Mutations in a nanobody directed against bacterial RelE

Target, the mRNA interferase RelE: MSWDVKYLPEALEDLRKQDGSQKILIRKAIQKVCKNPLPENEGGYGKLLGNKNSTNLSGFLKIKLRGAGLRIVYQLIRHNDNMLIVVIGAREDDEVYEAAQKRITKHDL

Starting nanobody (VHH): QVQLQESGGGLVQAGGSLRLSCAVSGSDITIQLMDWYRQAPGKQRELVASLAIDGSTTYADSVKGRFTITRDNAKNTVYLQMNSLKPEDTAVYYCHALIAPRSSRLFITQYWGQGTQVTVSS

The two are predicted to dock like this:
């Protein structure tokens, strides 16, 4: 059973800024992962994130789009089987993870 | 409650046309993105066409030039005009939307319709 997908407003804006081919890849990846967005060690597609010097993303997960150079950061809301998309961005310079931390704080996630 | 209802599917000969409709019910909502997906038997569901609130569109390569997505904002209805249909277009077509609720405390939520069958015979 697929999990419901929700977006932060900022994450939807991230999607809108992508060109058409990137939008298709991102949408396809989300629809694939939402079928089992649990962490890999629980049998799902999600890659766990952790603490780094400037960010604390423990409890959050990512999807890698290697061919597109993109990352999607999301949170599981397990009691409702919801997959909350937090950031969609390029992998360069860890900007996607810094944006995730800011949005997590802003929305009290 | 937000609900999406598709209509307009059916059986059509190759080379023919169909127009699908998706009506979105609900009050106090802002529709951020409306899409058509399709799923053929034994295949994964795939994006066919997308129409954003700013009017921009995205089409799968397999349907470019044959399919057109449009919206009637007054009716909260999205359409998929499908021309030059091929047997490979046979699928269940699903309406999908990303909808922002009235309250800023709620996240943008995706919604799916139940699907409408399109069958293209040779």
């Amino acid at each position: 059973m697929s999990w419901d997908v929700k977006y932060l407003p900022e994450a939807l804006e991230d999607l809108r800024k992508q060109d058409g081919s990137q939008k298709i890849l991102i949408r396809k990846a989300i629809q694939k992962v939402c079928k089992n967005p649990l962490p890999e060690n629980e049998g799902g597609y999600g890659k766990l994130l952790g603490n780094k010097n400037s960010t604390n993303l423990s409890g959050f997960l990512k999807i890698k789009l290697r061919g597109a150079g993109l990352r999607i950061v999301y949170q599981l809301i397990r009691h409702n089987d919801n997959m909350l998309i937090v950031v969609i961005g390029a992998r360069e310079d860890d900007e996607v993870y810094e944006a995730a931390q800011k949005r997590i704080t802003k929305h009290d996630l | 409650q937000v609900q999406l209802q598709e209509s307009g599917g059916g059986l059509v000969q190759a080379g023919g046309s169909l127009r699908l409709s998706c009506a979105v019910s609900g009050s106090d909502i802002t529709i951020q993105l409306m899409d058509w997906y399709r799923q053929a038997p034994g295949k994964q569901r795939e994006l066919v066409a997308s129409l954003a609130i700013d009017g921009s569109t995205t089409y799968a390569d397999s349907v470019k030039g044959r399919f057109t997505i449009t919206r009637d904002n007054a009716k909260n209805t999205v359409y998929l005009q499908m021309n030059s249909l091929k047997p490979e277009d046979t699928a269940v077509y699903y309406c999908h939307a990303l909808i922002a609720p009235r309250s800023s405390r709620l996240f943008i939520t995706q919604y799916w319709g139940q699907g409408t069958q399109v069958t293209v015979s040779s």

Residues are numbered sequentially along each chain, without an antibody numbering scheme. All structures and outcomes described here are computed, and none has been measured.

The site on RelE spans a strand (V5, K6, Y7), the following L8, and a helical surface bearing P9, L12, R16, G20, K23, I24, R27 and Q31. The nanobody's CDR3 runs along the strand, and its CDR1, CDR2 and framework face the helices. Each trial mutates the baseline, the best design so far, which is initially the starting nanobody. Mutations are always in the nanobody.

Trial 1. With D35->Q and I108->M, the modelled interface deteriorates sharply. In the baseline, D35 of CDR1 forms a salt bridge with RelE R27, while I108 of CDR3 pairs its backbone with RelE Y7 and rests against P9 and L12. The variant cannot be placed reliably, so its contacts are unknown. Losing the charge or the branched side chain could each be responsible. The baseline stands.

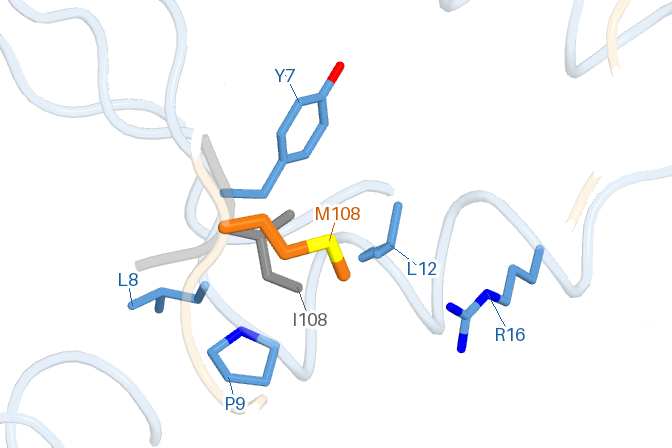
I108->M overlaid on the baseline pose near RelE Y7, P9 and L12, with the old side chain gray, the new one orange and target residues blue. Throughout, dashed lines are the polar contacts of just the one model drawn; some don't hold up in repeat predictions, and the text doesn't count them.

Trial 2. The variant with T58->L and I108->Y is predicted to bind worse and is dropped. In CDR2, L58 keeps the threonine's contacts with RelE G20 and I24 and adds K23, while Y108 reproduces those of the isoleucine. Elsewhere, RelE R27 loses hydrogen bonds from nanobody Y37 and H96 and gains one from S50. The bulkier side chains may disturb the fit around this arginine.

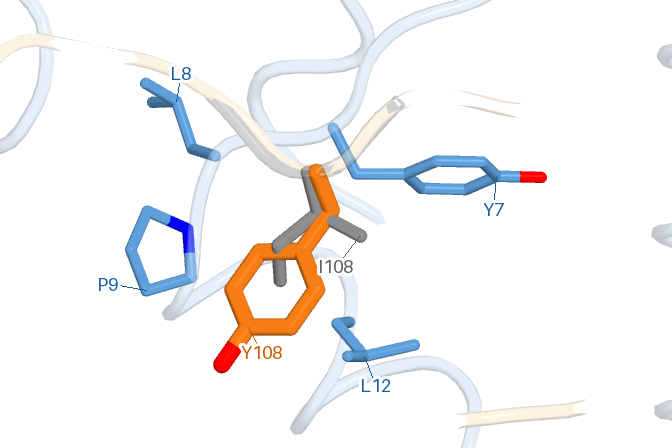
I108->Y beside RelE Y7, L8, P9 and L12.

Trial 3. Predicted affinity falls with L33->Y and Q110->I. Position 33 in CDR1 goes from grazing RelE R27 to lying against L12 and R16. In CDR3, I110 still touches RelE V5 but lacks the glutamine's backbone bond to it and its hydrogen bond to Q31, which now bonds to nanobody R45. R27 changes partners as in trial 2. The added packing may not repay the lost polar contacts, and neither mutation is kept.

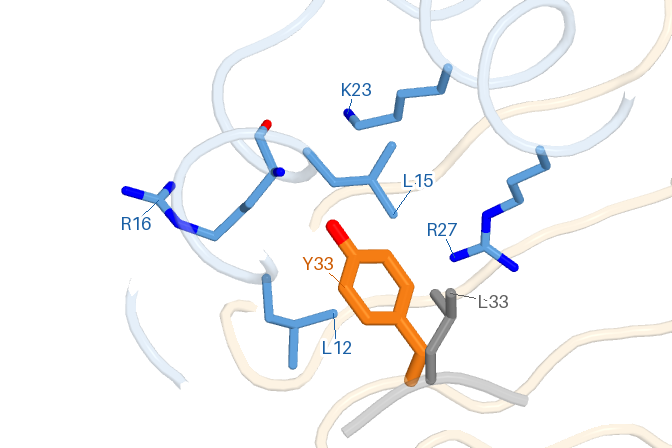
L33->Y among RelE L12, L15, R16, K23 and R27.

Trial 4. S56->W with F107->E is predicted to bind far worse, leaving the baseline unchanged. W56 in CDR2 leans on RelE K23, which the serine hardly reaches. In CDR3, F107 covers RelE K6, L8 and L84, whereas E107 retains only K6 and forms no salt bridge with it. A carboxylate is a poor partner for leucines, so uncovering this patch is the likelier cause.

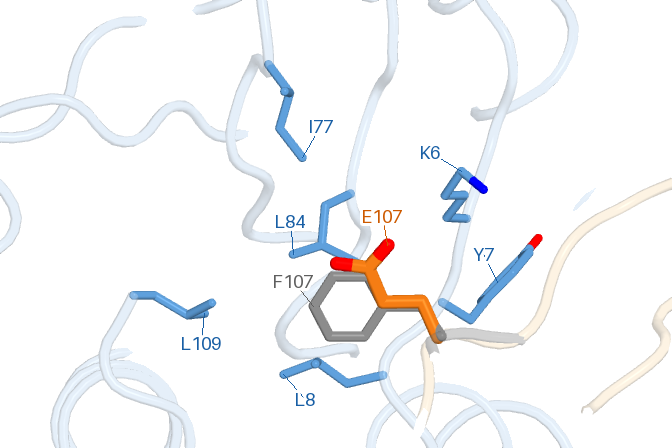
F107->E with RelE K6, L8, L84 and their neighbours.

Trial 5. On introducing Q32->Y and T109->S, the modelled interface deteriorates. Y32 in CDR1 lies against RelE L12, as the glutamine does, and S109 in CDR3 preserves the threonine's hydrogen bond to RelE K6. These unchanged contacts do not explain the result. The pair is discarded.

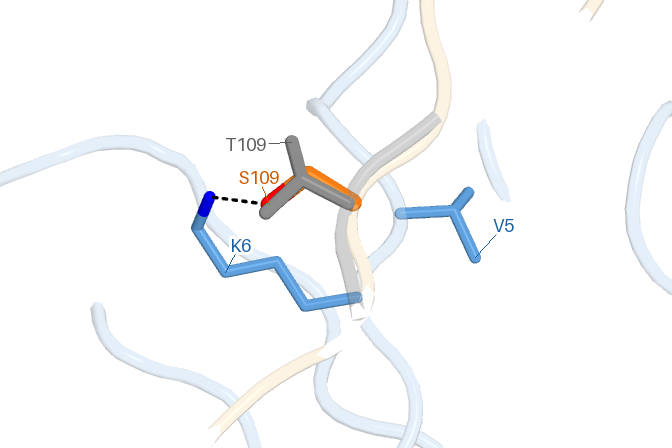
T109->S next to RelE V5 and K6.

Trial 6. D35->Y and F107->Y bring a large fall in predicted affinity and are not retained. No dependable binding geometry emerges. Tyrosine at 35 cannot form the salt bridge to RelE R27, and at 107 it would bring a hydroxyl toward RelE L8 and L84. Either could be costly.

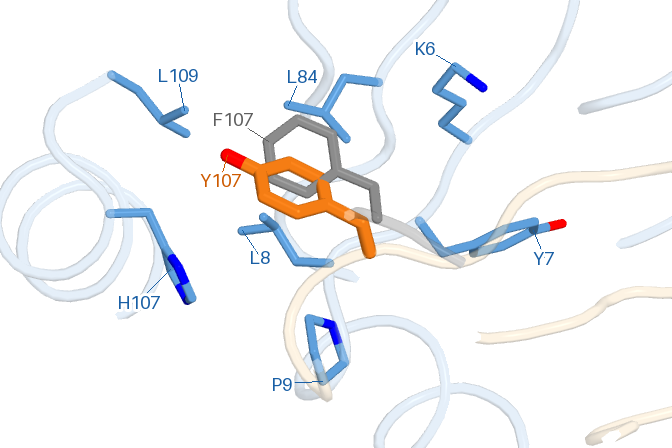
F107->Y overlaid on the baseline pose near RelE K6, L8 and L84.

Trial 7. With Y59->L and I108->K, the nanobody is predicted to bind much worse, and the baseline holds. The complex is too uncertain for contacts to be assigned. Y59 in CDR2 only brushes RelE I24, so suspicion falls mainly on the lysine, which would put a charge against the nonpolar P9 and L12 of RelE.

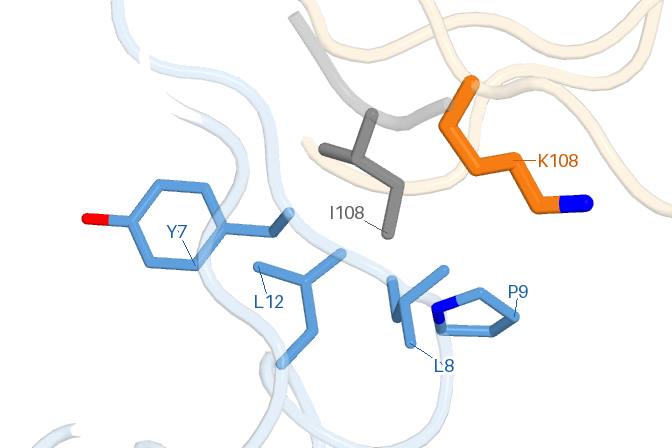
I108->K near RelE Y7, P9 and L12.

Trial 8. The modelled interface deteriorates greatly with T58->G and Y59->F, which are set aside. The position of the nanobody is again unresolved. Glycine removes the side chain that meets RelE G20 and I24 and may loosen the backbone. This seems more disruptive than removing a hydroxyl from the peripheral Y59, although the two are not tested separately.

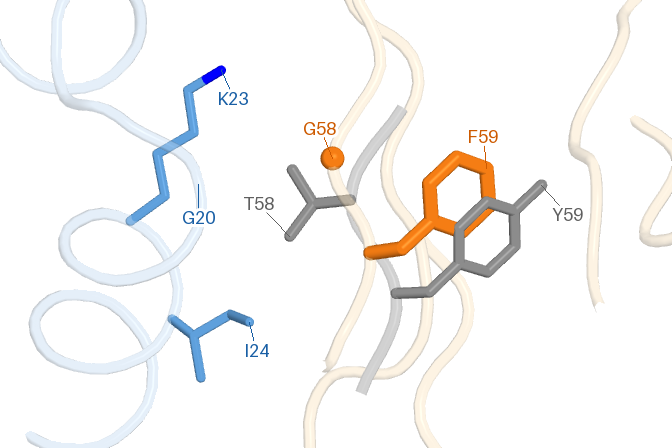
T58->G and Y59->F by RelE G20, K23 and I24.

Trial 9. Y59->L with L98->W lowers predicted affinity and is not adopted. L59 makes no lasting contact. In CDR3, W98 extends the leucine's contact with RelE Y7 to L12 and L15, but the nanobody shifts. Its L33 and L106 gain contacts, while D35 loses RelE R27, Q32 loses L12 and T58 loses G20. The large indole plausibly pushes the nanobody off these established contacts.

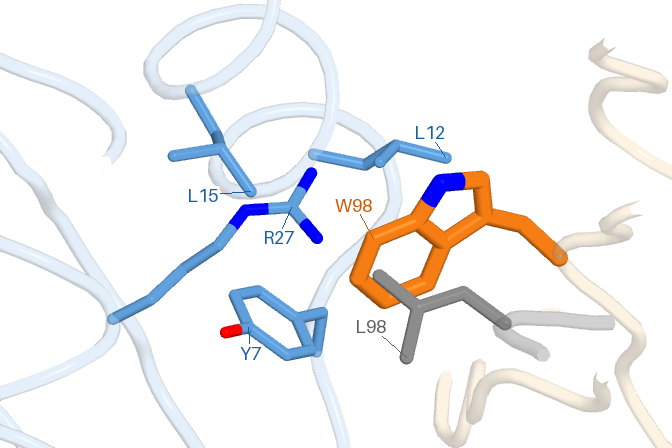
L98->W among RelE Y7, L12, L15 and R27.

Trial 10. The combination of F107->L and I108->L is predicted to bind far worse and is rejected. Although both mutations preserve hydrophobicity, the model finds no trustworthy arrangement. The surface formed by RelE L8, P9, L12 and L84 may therefore select for side-chain shape as well.

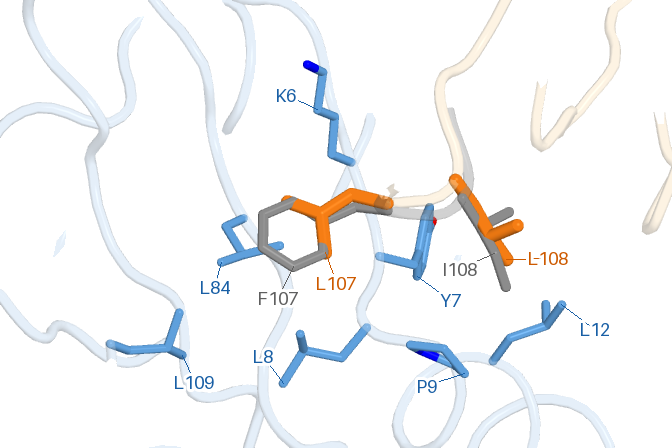
F107->L and I108->L with RelE K6, Y7, L8, P9, L12 and L84.

Trial 11. For T58->Q and Y59->K, predicted affinity falls, so the baseline remains. Q58 contacts RelE G20, K23 and I24 and hydrogen bonds to the G20 backbone, while K59 has no persistent partner. RelE R27 gains nanobody L47 and S50 but loses H96. The contacts offer no clear explanation, though an added lysine may be unfavorable near this basic surface.

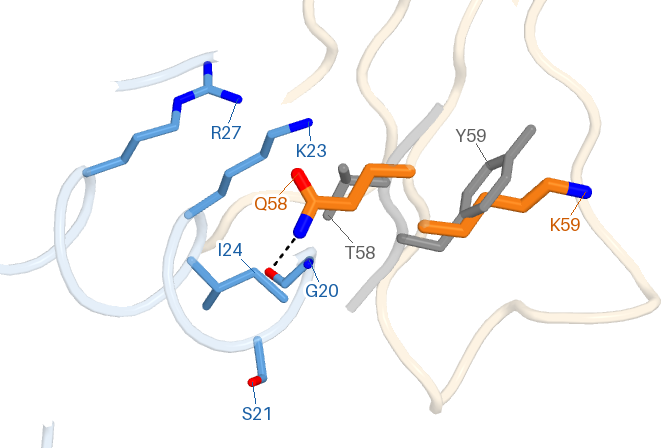
T58->Q and Y59->K facing RelE G20, K23, I24 and R27.

Trial 12. F107->L and Q110->L make the modelled interface deteriorate severely, and neither is carried forward. The binding mode is indeterminate. The pair removes both the ring over RelE L8 and L84 and the amide that bonds to RelE Q31. F107->L is shared with trial 10, which casts suspicion on it without isolating it.

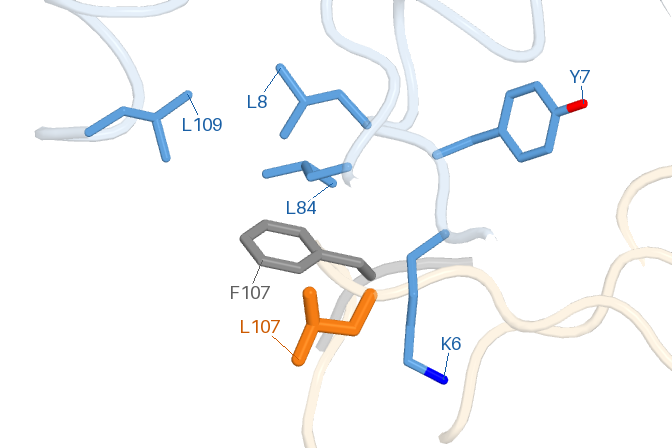
F107->L near RelE K6, L8 and L84.

Trial 13. With A52->E and T109->N, the modelled interface improves. A52 in CDR2 has no regular partner, whereas E52 forms salt bridges with RelE R16 and K23. N109 maintains the hydrogen bond to RelE K6. Nanobody L33 now rests on R27, which loses its bond from H96. The new charge pairing is the probable source of the gain, but the mutations act together, and both enter the baseline.

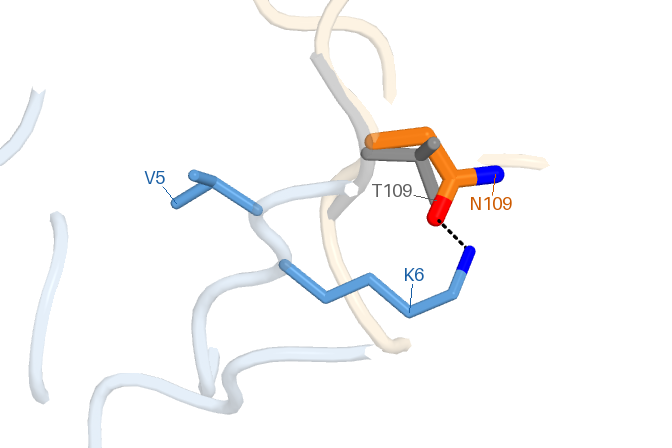
T109->N next to RelE V5 and K6.

Trial 14. R105->L with Q110->V is predicted to bind much worse than the new baseline, which is kept. Position 105 in CDR3 loses a marginal contact with RelE H107. V110 gains a backbone bond to RelE V5 and a contact with Y7 but gives up the hydrogen bond to Q31. Nanobody L47 reaches I24, and S50 replaces Y37 as a partner of R27. As in trials 3 and 12, an aliphatic residue seems a poor substitute for Q110.

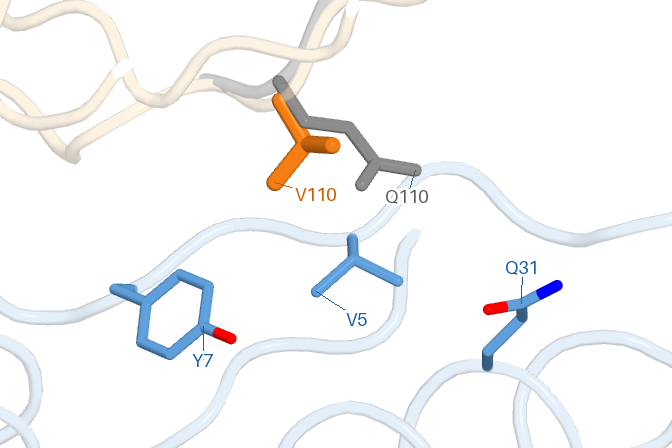
Q110->V with RelE V5, Y7 and Q31.

Trial 15. Predicted affinity rises with Q32->E and L33->I, and both join the baseline. Q32, which by now hydrogen bonds to RelE R16, becomes a glutamate that forms a salt bridge with it and still lies against L12. I33 trades the leucine's firmer contact with RelE R27 for light ones with L12, L15 and R27. Adding charge without adding bulk at 32 probably helps, though I33 may also contribute.

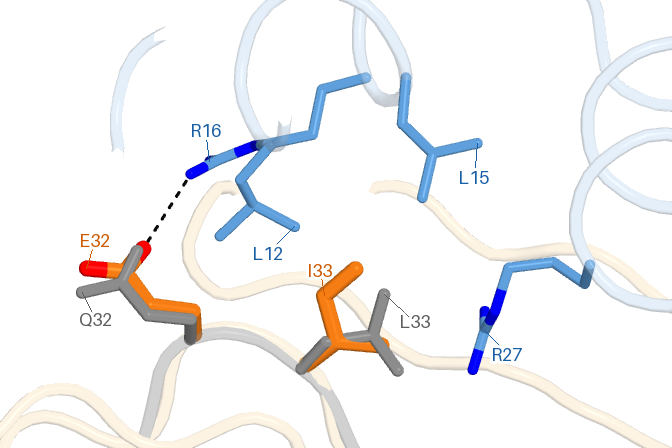
Q32->E and L33->I among RelE L12, L15, R16 and R27.

Trial 16. D35->E and T58->D produce a steep fall in predicted affinity and are not kept. E35 retains the salt bridge with RelE R27. D58 stays against G20 and gains a salt bridge with K23 but loses I24. The longer side chain at 35 may fit poorly, or the nonpolar contact at 58 may be worth more than the charge pair.

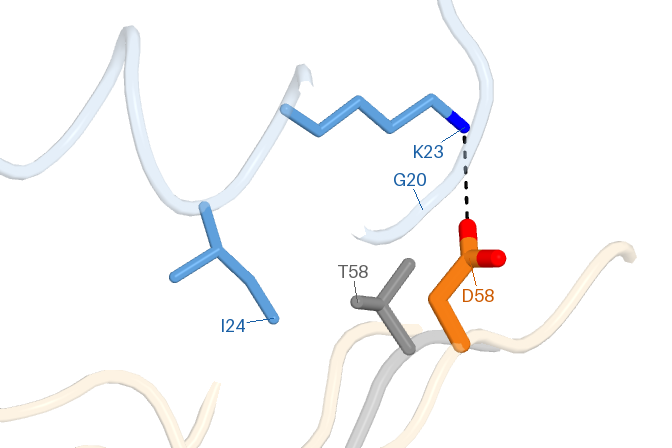
T58->D by RelE G20, K23 and I24.

Trial 17. With D28->G and I53->R, predicted affinity is essentially unchanged, and the baseline is retained. Position 28 in CDR1 makes no sustained contact in either form. In CDR2, I53 only skims RelE R16, and R53 brings a like charge close to it. Any repulsion appears small, perhaps because the position is peripheral.

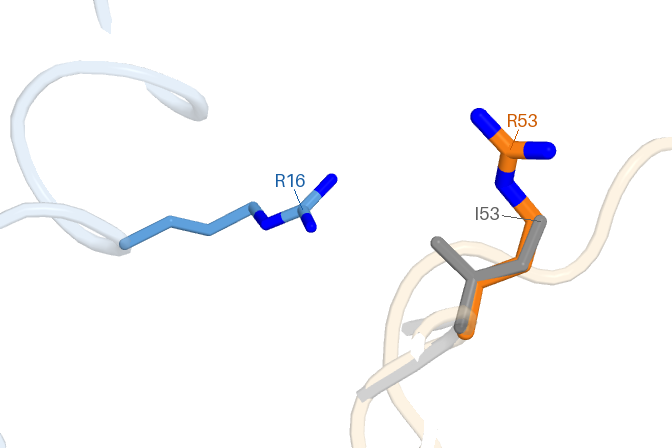
I53->R near RelE R16.

The best design carries Q32->E, L33->I, A52->E and T109->N. It is predicted to bind far better than the starting nanobody, and its interface is modelled with confidence.

Final nanobody: QVQLQESGGGLVQAGGSLRLSCAVSGSDITIEIMDWYRQAPGKQRELVASLEIDGSTTYADSVKGRFTITRDNAKNTVYLQMNSLKPEDTAVYYCHALIAPRSSRLFINQYWGQGTQVTVSS

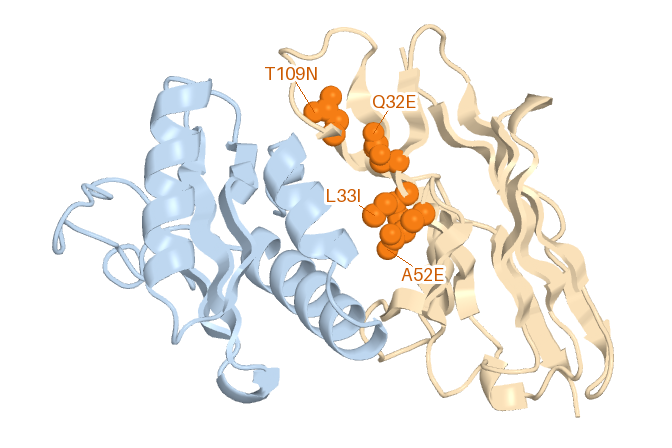
The final complex, with RelE pale blue, the nanobody pale orange and side chains that differ from the start as orange spheres.

The predictions favor a binder that meets the basic helical face of RelE with well-placed carboxylates: in the final design, E32 pairs with R16, E52 with K23 and D35 with R27. Along the strand, they favor phenylalanine at 107 over RelE L8 and L84, isoleucine at 108 against Y7 and L12 with its backbone bonded to Y7, a small hydrogen-bonding residue at 109 for K6, and glutamine at 110 for Q31. Moderate size seems to suit T58, against RelE G20 and I24, and L98, against Y7.

The changes to avoid, by these predictions, are replacement of D35 even by glutamate, charge or altered shape at 107 and 108, aliphatic residues at 110, glycine or aspartate at 58, and added bulk at 58 or 98. Every trial changes two residues, so each of these preferences is an inference from paired mutations.